User: I'm looking at the surface a 74-residue minibinder covers on its target, a Prevent-host-death family protein from Nitriliruptoria. What is that surface like?
Target sequence: MTATIYTASELKDRRTEVLEAAARDRALVRAVDGTALVFTRLENVERAETVAEWSVLLHRVEQGDDLSSAVRWLRHFDAEDRAEFVAEMWEALENVSAEGELGAFRETLAAWKTTARAVADDVRRSVLLGEVKGKDFVQVERPA
Starting binder: SSSKEAEEKKEEAIKEGEKIEEDFKEGKISLEEAIEKIQKPFQEFDQYMKGKNRPILYQVESFYYDIFLRLVNN

Here is the predicted structure of the unmutated complex.
Amino acid sequence: MTATIYTASELKDRRTEVLEAAARDRALVRAVDGTALVFTRLENVERAETVAEWSVLLHRVEQGDDLSSAVRWLRHFDAEDRAEFVAEMWEALENVSAEGELGAFRETLAAWKTTARAVADDVRRSVLLGEVKGKDFVQVERPA
Amino acid sequence: SSSKEAEEKKEEAIKEGEKIEEDFKEGKISLEEAIEKIQKPFQEFDQYMKGKNRPILYQVESFYYDIFLRLVNN
Repeated sequence: MTATIYTASELKDRRTEVLEAAARDRALVRAVDGTALVFTRLENVERAETVAEWSVLLHRVEQGDDLSSAVRWLRHFDAEDRAEFVAEMWEALENVSAEGELGAFRETLAAWKTTARAVADDVRRSVLLGEVKGKDFVQVERPA
Repeated sequence: SSSKEAEEKKEEAIKEGEKIEEDFKEGKISLEEAIEKIQKPFQEFDQYMKGKNRPILYQVESFYYDIFLRLVNN
């Protein structure tokens, strides 16, 4: 189906129609200087930007590239955990497709970031994995 | 996906940890026994969950560590 292309004057004169088209999917507007513009729901733009940004970021993490500031917190994870993160985030991006939700993607990302803050403290794992003998527990520090 | 399965495994691990702490408080097991009983279920959970859902593994890790601290500071 071909999207309706509105002129700059139609943006003024047919305002309600343009807004209804934008809410349904998108309204294309040709500015006076010939520039093509689009009105659409903000969530459509946010989804597209998230997919584009994170596709690049995830690919670079997969390639073992230096971590950009956006994912520097991954340095706290070993290769197995990084691979899990990448796999989960690709699945989340696939679910963000045109009718998907950014909520699940954002929740997954936040959970990994929260986990990264804790992972540097290997004492918890060492104790629970039995790498520290029970008699040594008397001097275990309280968590912060 | 596997997120629902991971949550189920988390709930099972939490219930097991709670039972161990309760048994200790009731005098059914010694401190040394309680520590060992915390470690074994966690090791099994860790083997299952590592590489599958690290955030949920961390949640159980944190829960079990809190139990451990309560046991040793009794």

Reply: It is mostly helical and chemically mixed. The target offers an oily stretch at Val127, Leu128, Leu129 and Phe137, positive charge at Arg124 and Arg125, negative charge at Glu80, Asp81 and Glu84, and a patch around Ala111, Trp112, Thr115 and Ala118. The binder meets it with its second and third helices and the loop between them. Structures and binding effects alike are computed here, not measured.

User: Step 1 pairs swaps N53K and Y65W. In the starting design, the incumbent for now, loop residue Asn53 makes a backbone hydrogen bond to the target's Glu84, and Tyr65 on helix 3 packs on its Arg124 and Val127. I need a binder at least as good as the incumbent. Does this variant clear that bar?

Reply: Yes, and it is predicted to surpass it by a wide margin, so both swaps carry forward. Lys53 now packs on the target's Phe77 and Val119, with its backbone bonded to Asp81. Trp65 keeps Tyr65's contacts and adds Leu128. Binder Lys52 gains a salt bridge with Glu80, while Gln39 and Gln43 lose hydrogen bonds to the target's backbone. The larger aromatic probably covers more oily surface, but the two swaps' shares can't be separated.

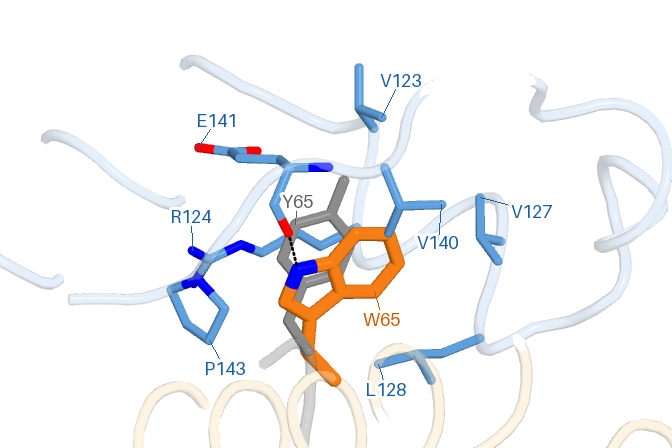
Y65W in close-up, with the old side chain gray, the new one orange, and the target's Val123, Arg124, Val127, Leu128, Val140, Glu141 and Pro143 blue. In every panel, a dashed line is a polar contact in that particular model; the text counts only contacts that most of the models share.

User: Step 2 is Q39D with Q43N, both on helix 2. Gln39 packs on the target's Gly130 and Gln43 on its Leu129. What is the expected binding outcome?

Reply: Probably diminished binding, by a plain margin; the incumbent stays. Asp39 only grazes Leu128, Leu129 and Gly130, and Asn43 still rests on Leu129. A likely reason is that Asp39 brings a negative charge to a largely nonpolar spot and finds no partner there.

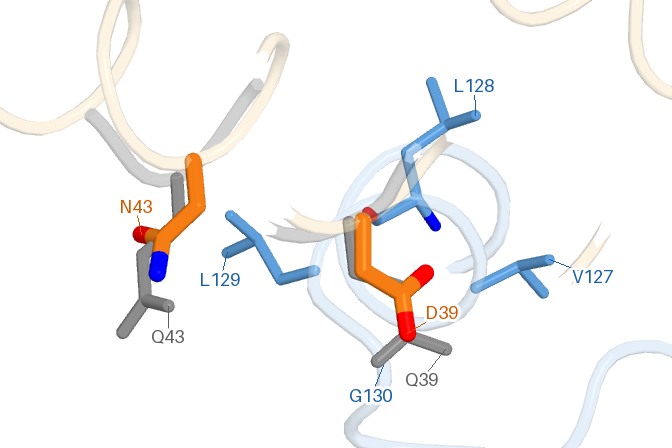
Q39D and Q43N beside the target's Val127, Leu128, Leu129 and Gly130.

User: Step 3 changes both ends of the chain: S1N and N73D. Ser1 has no steady contact with the target, and Asn73 just grazes its Val140 and Arg142. Is this variant a stronger binder than the incumbent?

Reply: No, the prediction is equivalence, and the incumbent stays. Neither Asn1 nor Asp73 holds a steady contact. Binder Arg54 also stops packing on the target's Asp81, with no visible cost. These ends probably sit too far out to matter much.

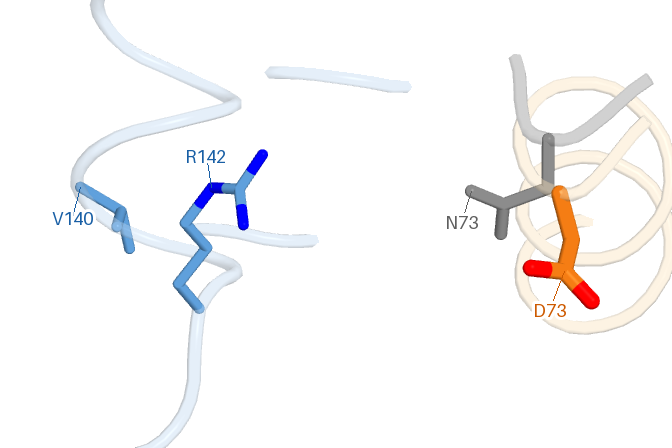
N73D near the target's Val140 and Arg142.

User: Step 4 is K52H with E61K. Loop residue Lys52 forms a salt bridge with the target's Glu80, and Glu61 on helix 3 packs on its Arg124 and Arg125. Is binding lower or higher afterwards?

Reply: Lower, and by a large predicted margin; the incumbent stays. His52 hydrogen-bonds to and packs on the target's Glu80 and Asp81, so that corner is still engaged. Lys61 keeps only Arg125, and Arg54 again leaves Asp81. Placing a positive lysine against positive arginines is the likelier fault, though the swaps came together.

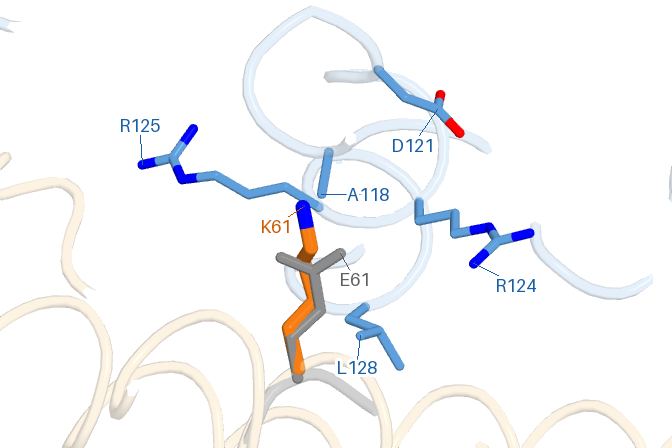
E61K among the target's Ala118, Asp121, Arg124, Arg125 and Leu128.

User: Step 5 is a single swap, P55T. Pro55, on helix 3, packs on the target's Ala111 and Trp112. Does the swap hurt the binder's binding?

Reply: Yes, it is predicted to hurt binding badly, and the incumbent stays. Thr55 keeps Trp112 but loses Ala111. Gln39 and Gln43 regain their hydrogen bonds to the target's backbone, yet Lys52 loses Glu80, and Lys53 loses Phe77 and its bond to Asp81. Threonine is more polar than proline, which probably suits this nonpolar patch less well.

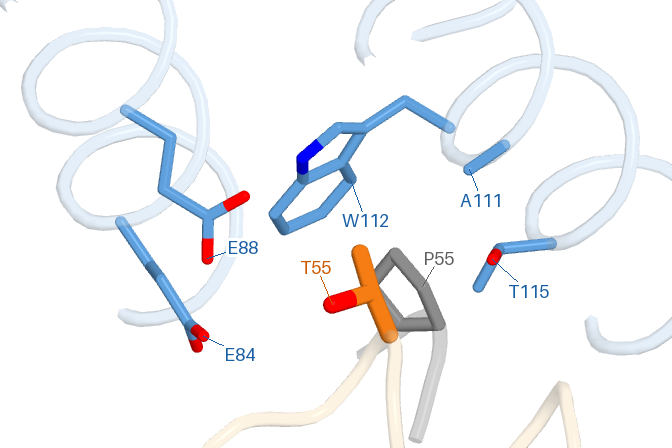
P55T with the target's Glu84, Glu88, Ala111, Trp112 and Thr115.

User: Step 6 tries P55W with D66I. Pro55 sits on the target's Ala111 and Trp112 as before; Asp66, also on helix 3, has no steady contact. I'd be much obliged if you could tell me whether this improves the affinity for the target.

Reply: No, predicted affinity drops sharply, and the incumbent stays. The model doesn't settle on a trustworthy pose, so there are no new contacts to read. Tryptophan is much bulkier than proline and may not fit, but D66I could also contribute.

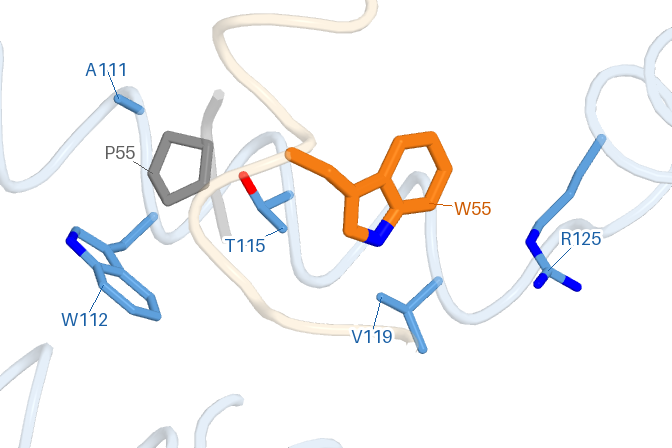
P55W laid onto the earlier design's pose, with the target's Ala111, Trp112, Thr115, Val119 and Arg125.

User: Step 7 is I38L with Y58M. Ile38 on helix 2 grazes the target's Leu128, and Tyr58 on helix 3 packs on its Thr114 and Ala118. I need a binder at least as good as the incumbent. Does this one clear that bar?

Reply: No, it is predicted to fall plainly short, so the incumbent stays. Leu38 has no steady contact, while Met58 packs on Thr115 and Ala118. Glu61 gains a salt bridge with the target's Arg124, and Ser62 a hydrogen bond to it; Gln39 leaves Gly130 and Arg54 leaves Asp81. This mix of gains and losses doesn't explain the result.

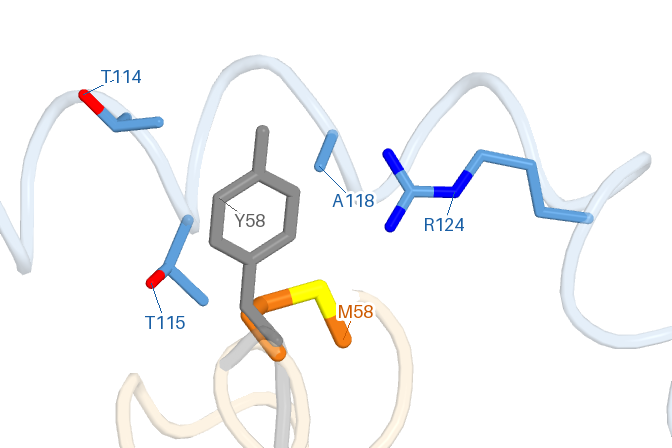
Y58M beside the target's Thr114, Thr115, Ala118 and Arg124.

User: Step 8 is D46Q with P55L. Asp46 on helix 2 forms a salt bridge with the target's Arg125, and Pro55 covers Ala111 and Trp112. What is the expected binding outcome?

Reply: Probably diminished binding, by a plain margin; the incumbent stays. Gln46 packs on Leu129 instead. Leu55 keeps both of proline's contacts, adds Thr115 and makes a backbone hydrogen bond to Glu84. But the whole pose shifts, and the loop's contacts with Glu80, Phe77 and Asp81 are lost. Neutral glutamine can't replace the salt bridge to Arg125, which may be part of the cost.

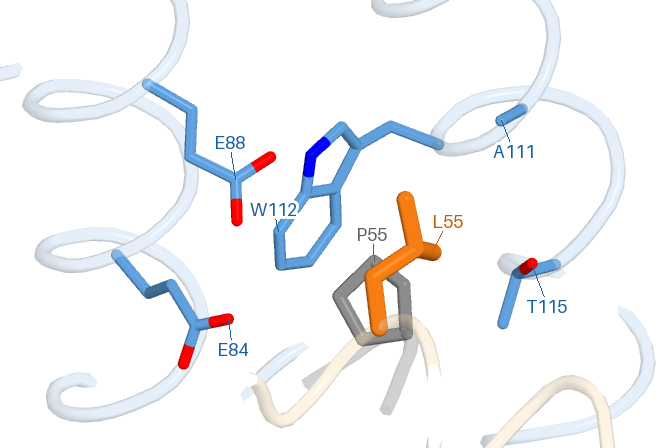
P55L near the target's Glu84, Glu88, Ala111, Trp112 and Thr115.

User: Step 9 is Q43R with K52I. Gln43 packs on the target's Leu129, and Lys52 pairs with its Glu80. Is this variant a stronger binder than the incumbent?

Reply: No, it is predicted to be far weaker, and the incumbent stays. No reliable pose emerges, so the new contacts are unknown. Uncharged Ile52 can't form a salt bridge with Glu80, a plausible loss, though Q43R may matter too.

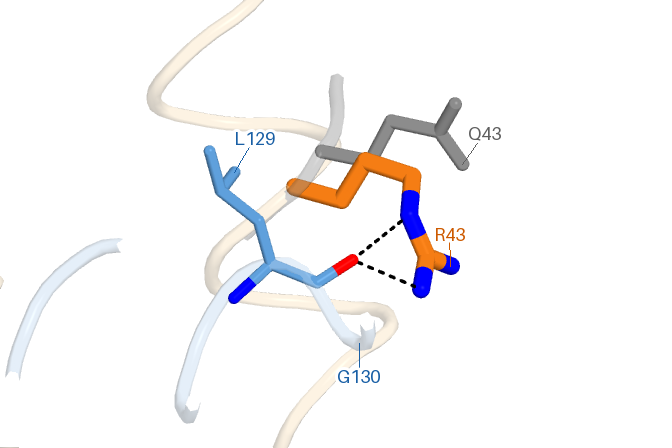
Q43R beside the target's Leu129 and Gly130.

User: Step 10 is K52H with E61Y. Lys52 holds its salt bridge with the target's Glu80, and Glu61 lies against Arg124 and Arg125. Is binding lower or higher after these swaps?

Reply: Lower, again by a large predicted margin; the incumbent stays. The pose is too uncertain to interpret. Tyr61 lacks the negative charge that suits two arginines, but K52H is present here as it was in step 4, so neither position is isolated.

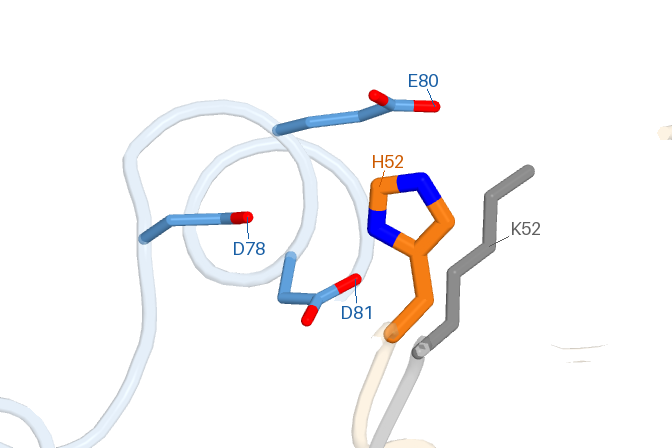
K52H with the target's Asp78, Glu80 and Asp81.

User: Step 11 is F42D alone. Phe42, on helix 2, packs on the target's Arg125, Leu128 and Leu129. Does it hurt the binder's binding?

Reply: Yes, severely, by prediction, and the incumbent stays. The model gives no dependable placement for Asp42. A small charged side chain is probably a poor substitute for a broad aromatic one against two leucines.

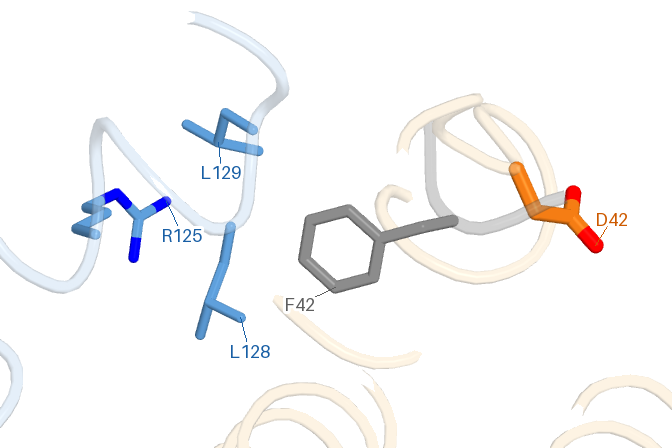
F42D facing the target's Arg125, Leu128 and Leu129.

User: Step 12 is D46I with L69P. Asp46 bridges to the target's Arg125; Leu69, on helix 3, has no steady contact. I'd be much obliged if you could tell me whether this improves the binder's affinity.

Reply: No, predicted affinity falls steeply, and the incumbent stays. Once more there is no pose to trust. Ile46 can't form the salt bridge, and proline tends to disrupt helices, so either swap could be responsible.

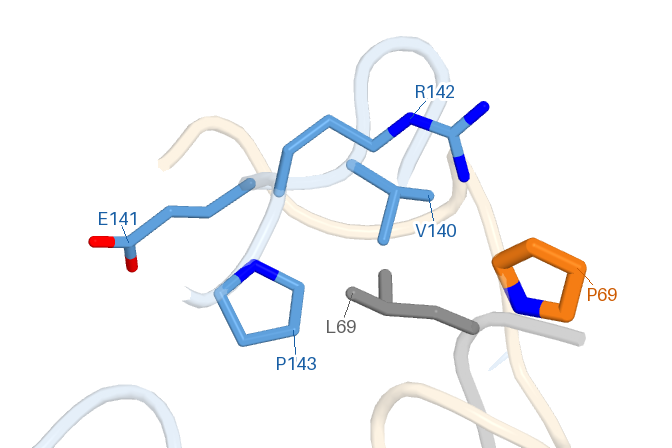
L69P laid onto the earlier design's pose, near the target's Val140, Glu141, Arg142 and Pro143.

User: Step 13 is D46E with K53S. Asp46 still bridges to the target's Arg125, and Lys53 packs on Phe77 and Val119, with its backbone bonded to Asp81. I need a binder at least as good as the incumbent. Does this variant clear that bar?

Reply: No, it is predicted to fall far short, and the incumbent stays. The new contacts can't be read with confidence. Glu46 keeps the negative charge, so lost charge isn't the explanation there; the shorter Ser53 may cover less of Phe77 and Val119.

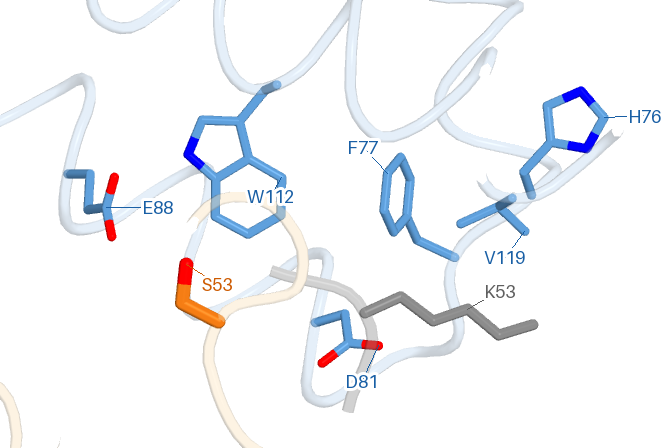
K53S laid onto the earlier design's pose, with the target's His76, Phe77, Asp81, Glu88, Trp112 and Val119.

User: Step 14 is K50G, on its own. Lys50, in the loop, has salt bridges in the starting design but no steady target contact in the incumbent. What is the expected binding outcome?

Reply: Probably improved binding, by a plain margin, so K50G carries forward. Gly50 touches nothing on the target either. Tyr58 trades Thr114 for Thr115 and Val119, but that small shift doesn't clearly explain the gain.

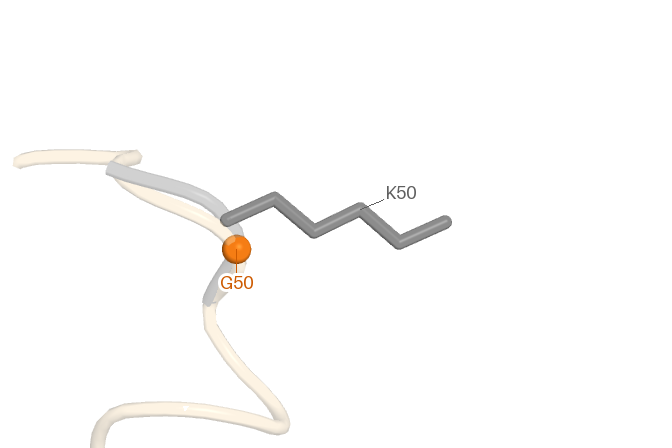
K50G in the loop, with no target residue close enough to be drawn.

User: Step 15 is Q39N with Y58V. Gln39 packs on the target's Gly130, and Tyr58 on its Thr115, Ala118 and Val119. Is this variant a stronger binder than the incumbent?

Reply: Yes, it is predicted to be plainly stronger, and both swaps carry forward. Asn39's side chain hydrogen-bonds to the backbone of the target's Val127 and Leu128 and packs on Leu129. Val58 keeps Thr115 and Ala118. Glu61 gains a salt bridge with Arg124, and Ser62 a hydrogen bond to it. The added polar contacts are a likely help, but the swaps aren't separated.

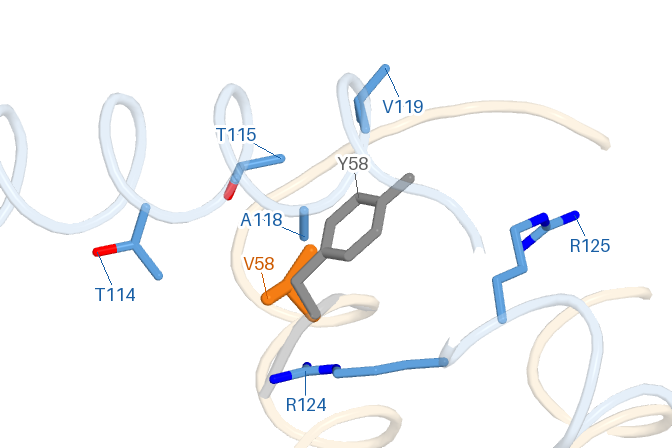
Y58V with the target's Thr114, Thr115, Ala118, Val119, Arg124 and Arg125.

User: Step 16 is R54K with W65E. Loop residue Arg54 forms salt bridges with the target's Asp81 and Glu84 and packs on Trp112; Trp65 covers Arg124, Val127 and Leu128. Is binding lower or higher afterwards?

Reply: Lower, by a large predicted margin, and the incumbent stays. No credible pose is available. Glu65 gives up the large aromatic surface over Val127 and Leu128, a likely loss, while R54K at least keeps its positive charge.

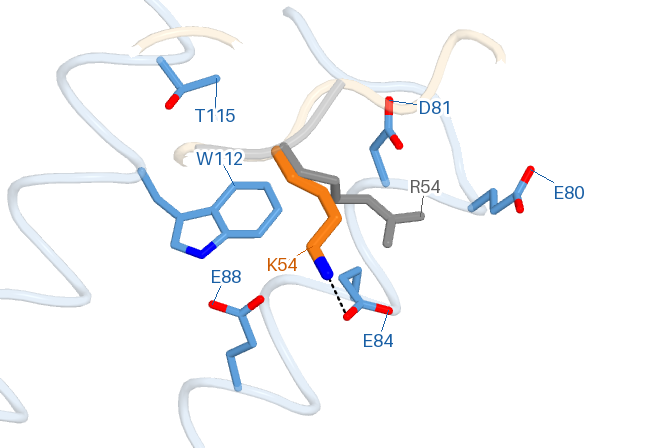
R54K among the target's Glu80, Asp81, Glu84, Glu88, Trp112 and Thr115.

User: That was the last step. Which design comes out best?

Reply: The one from step 15, predicted to bind far better than the start. It carries Q39N, K50G, N53K, Y58V and Y65W.
Best design: SSSKEAEEKKEEAIKEGEKIEEDFKEGKISLEEAIEKINKPFQEFDQYMGGKKRPILVQVESFYWDIFLRLVNN

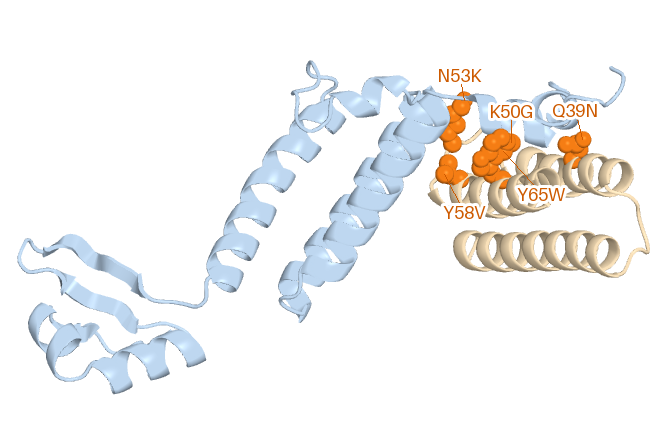
The whole final complex, target pale blue and binder pale orange, with the side chains that differ from the start as orange spheres.

User: So what does this target want from a binder?

Reply: The predictions favor matching each part of its surface:

Against the oily stretch at Val127, Leu128 and Leu129, they favor aromatics at binder positions 42 and 65. F42D fails alone; W65E fails alongside R54K. Asparagine at 39 looks useful for reaching the target's backbone there, whereas aspartate at 39 came with a loss.

Near Arg124 and Arg125, keep negative charge: Asp46 and Glu61. Every replacement tried at either position fared worse, even D46E, but always with a second swap.

Facing Glu80, Asp81 and Glu84, keep Lys52 and Arg54, with Lys53 alongside reaching Phe77 and Val119. The evidence for each again comes from paired swaps.

Over Ala111 and Trp112, keep Pro55. Threonine fails there by itself, and tryptophan and leucine do no better in pairs. At 58, beside Thr115 and Ala118, valine is in the best design, while methionine came with a loss.

Glycine suits position 50, for reasons the contacts don't show. Above all, avoid putting charge against the leucines, positive charge against the arginines, or proline within a helix, though that last caution rests on one paired swap.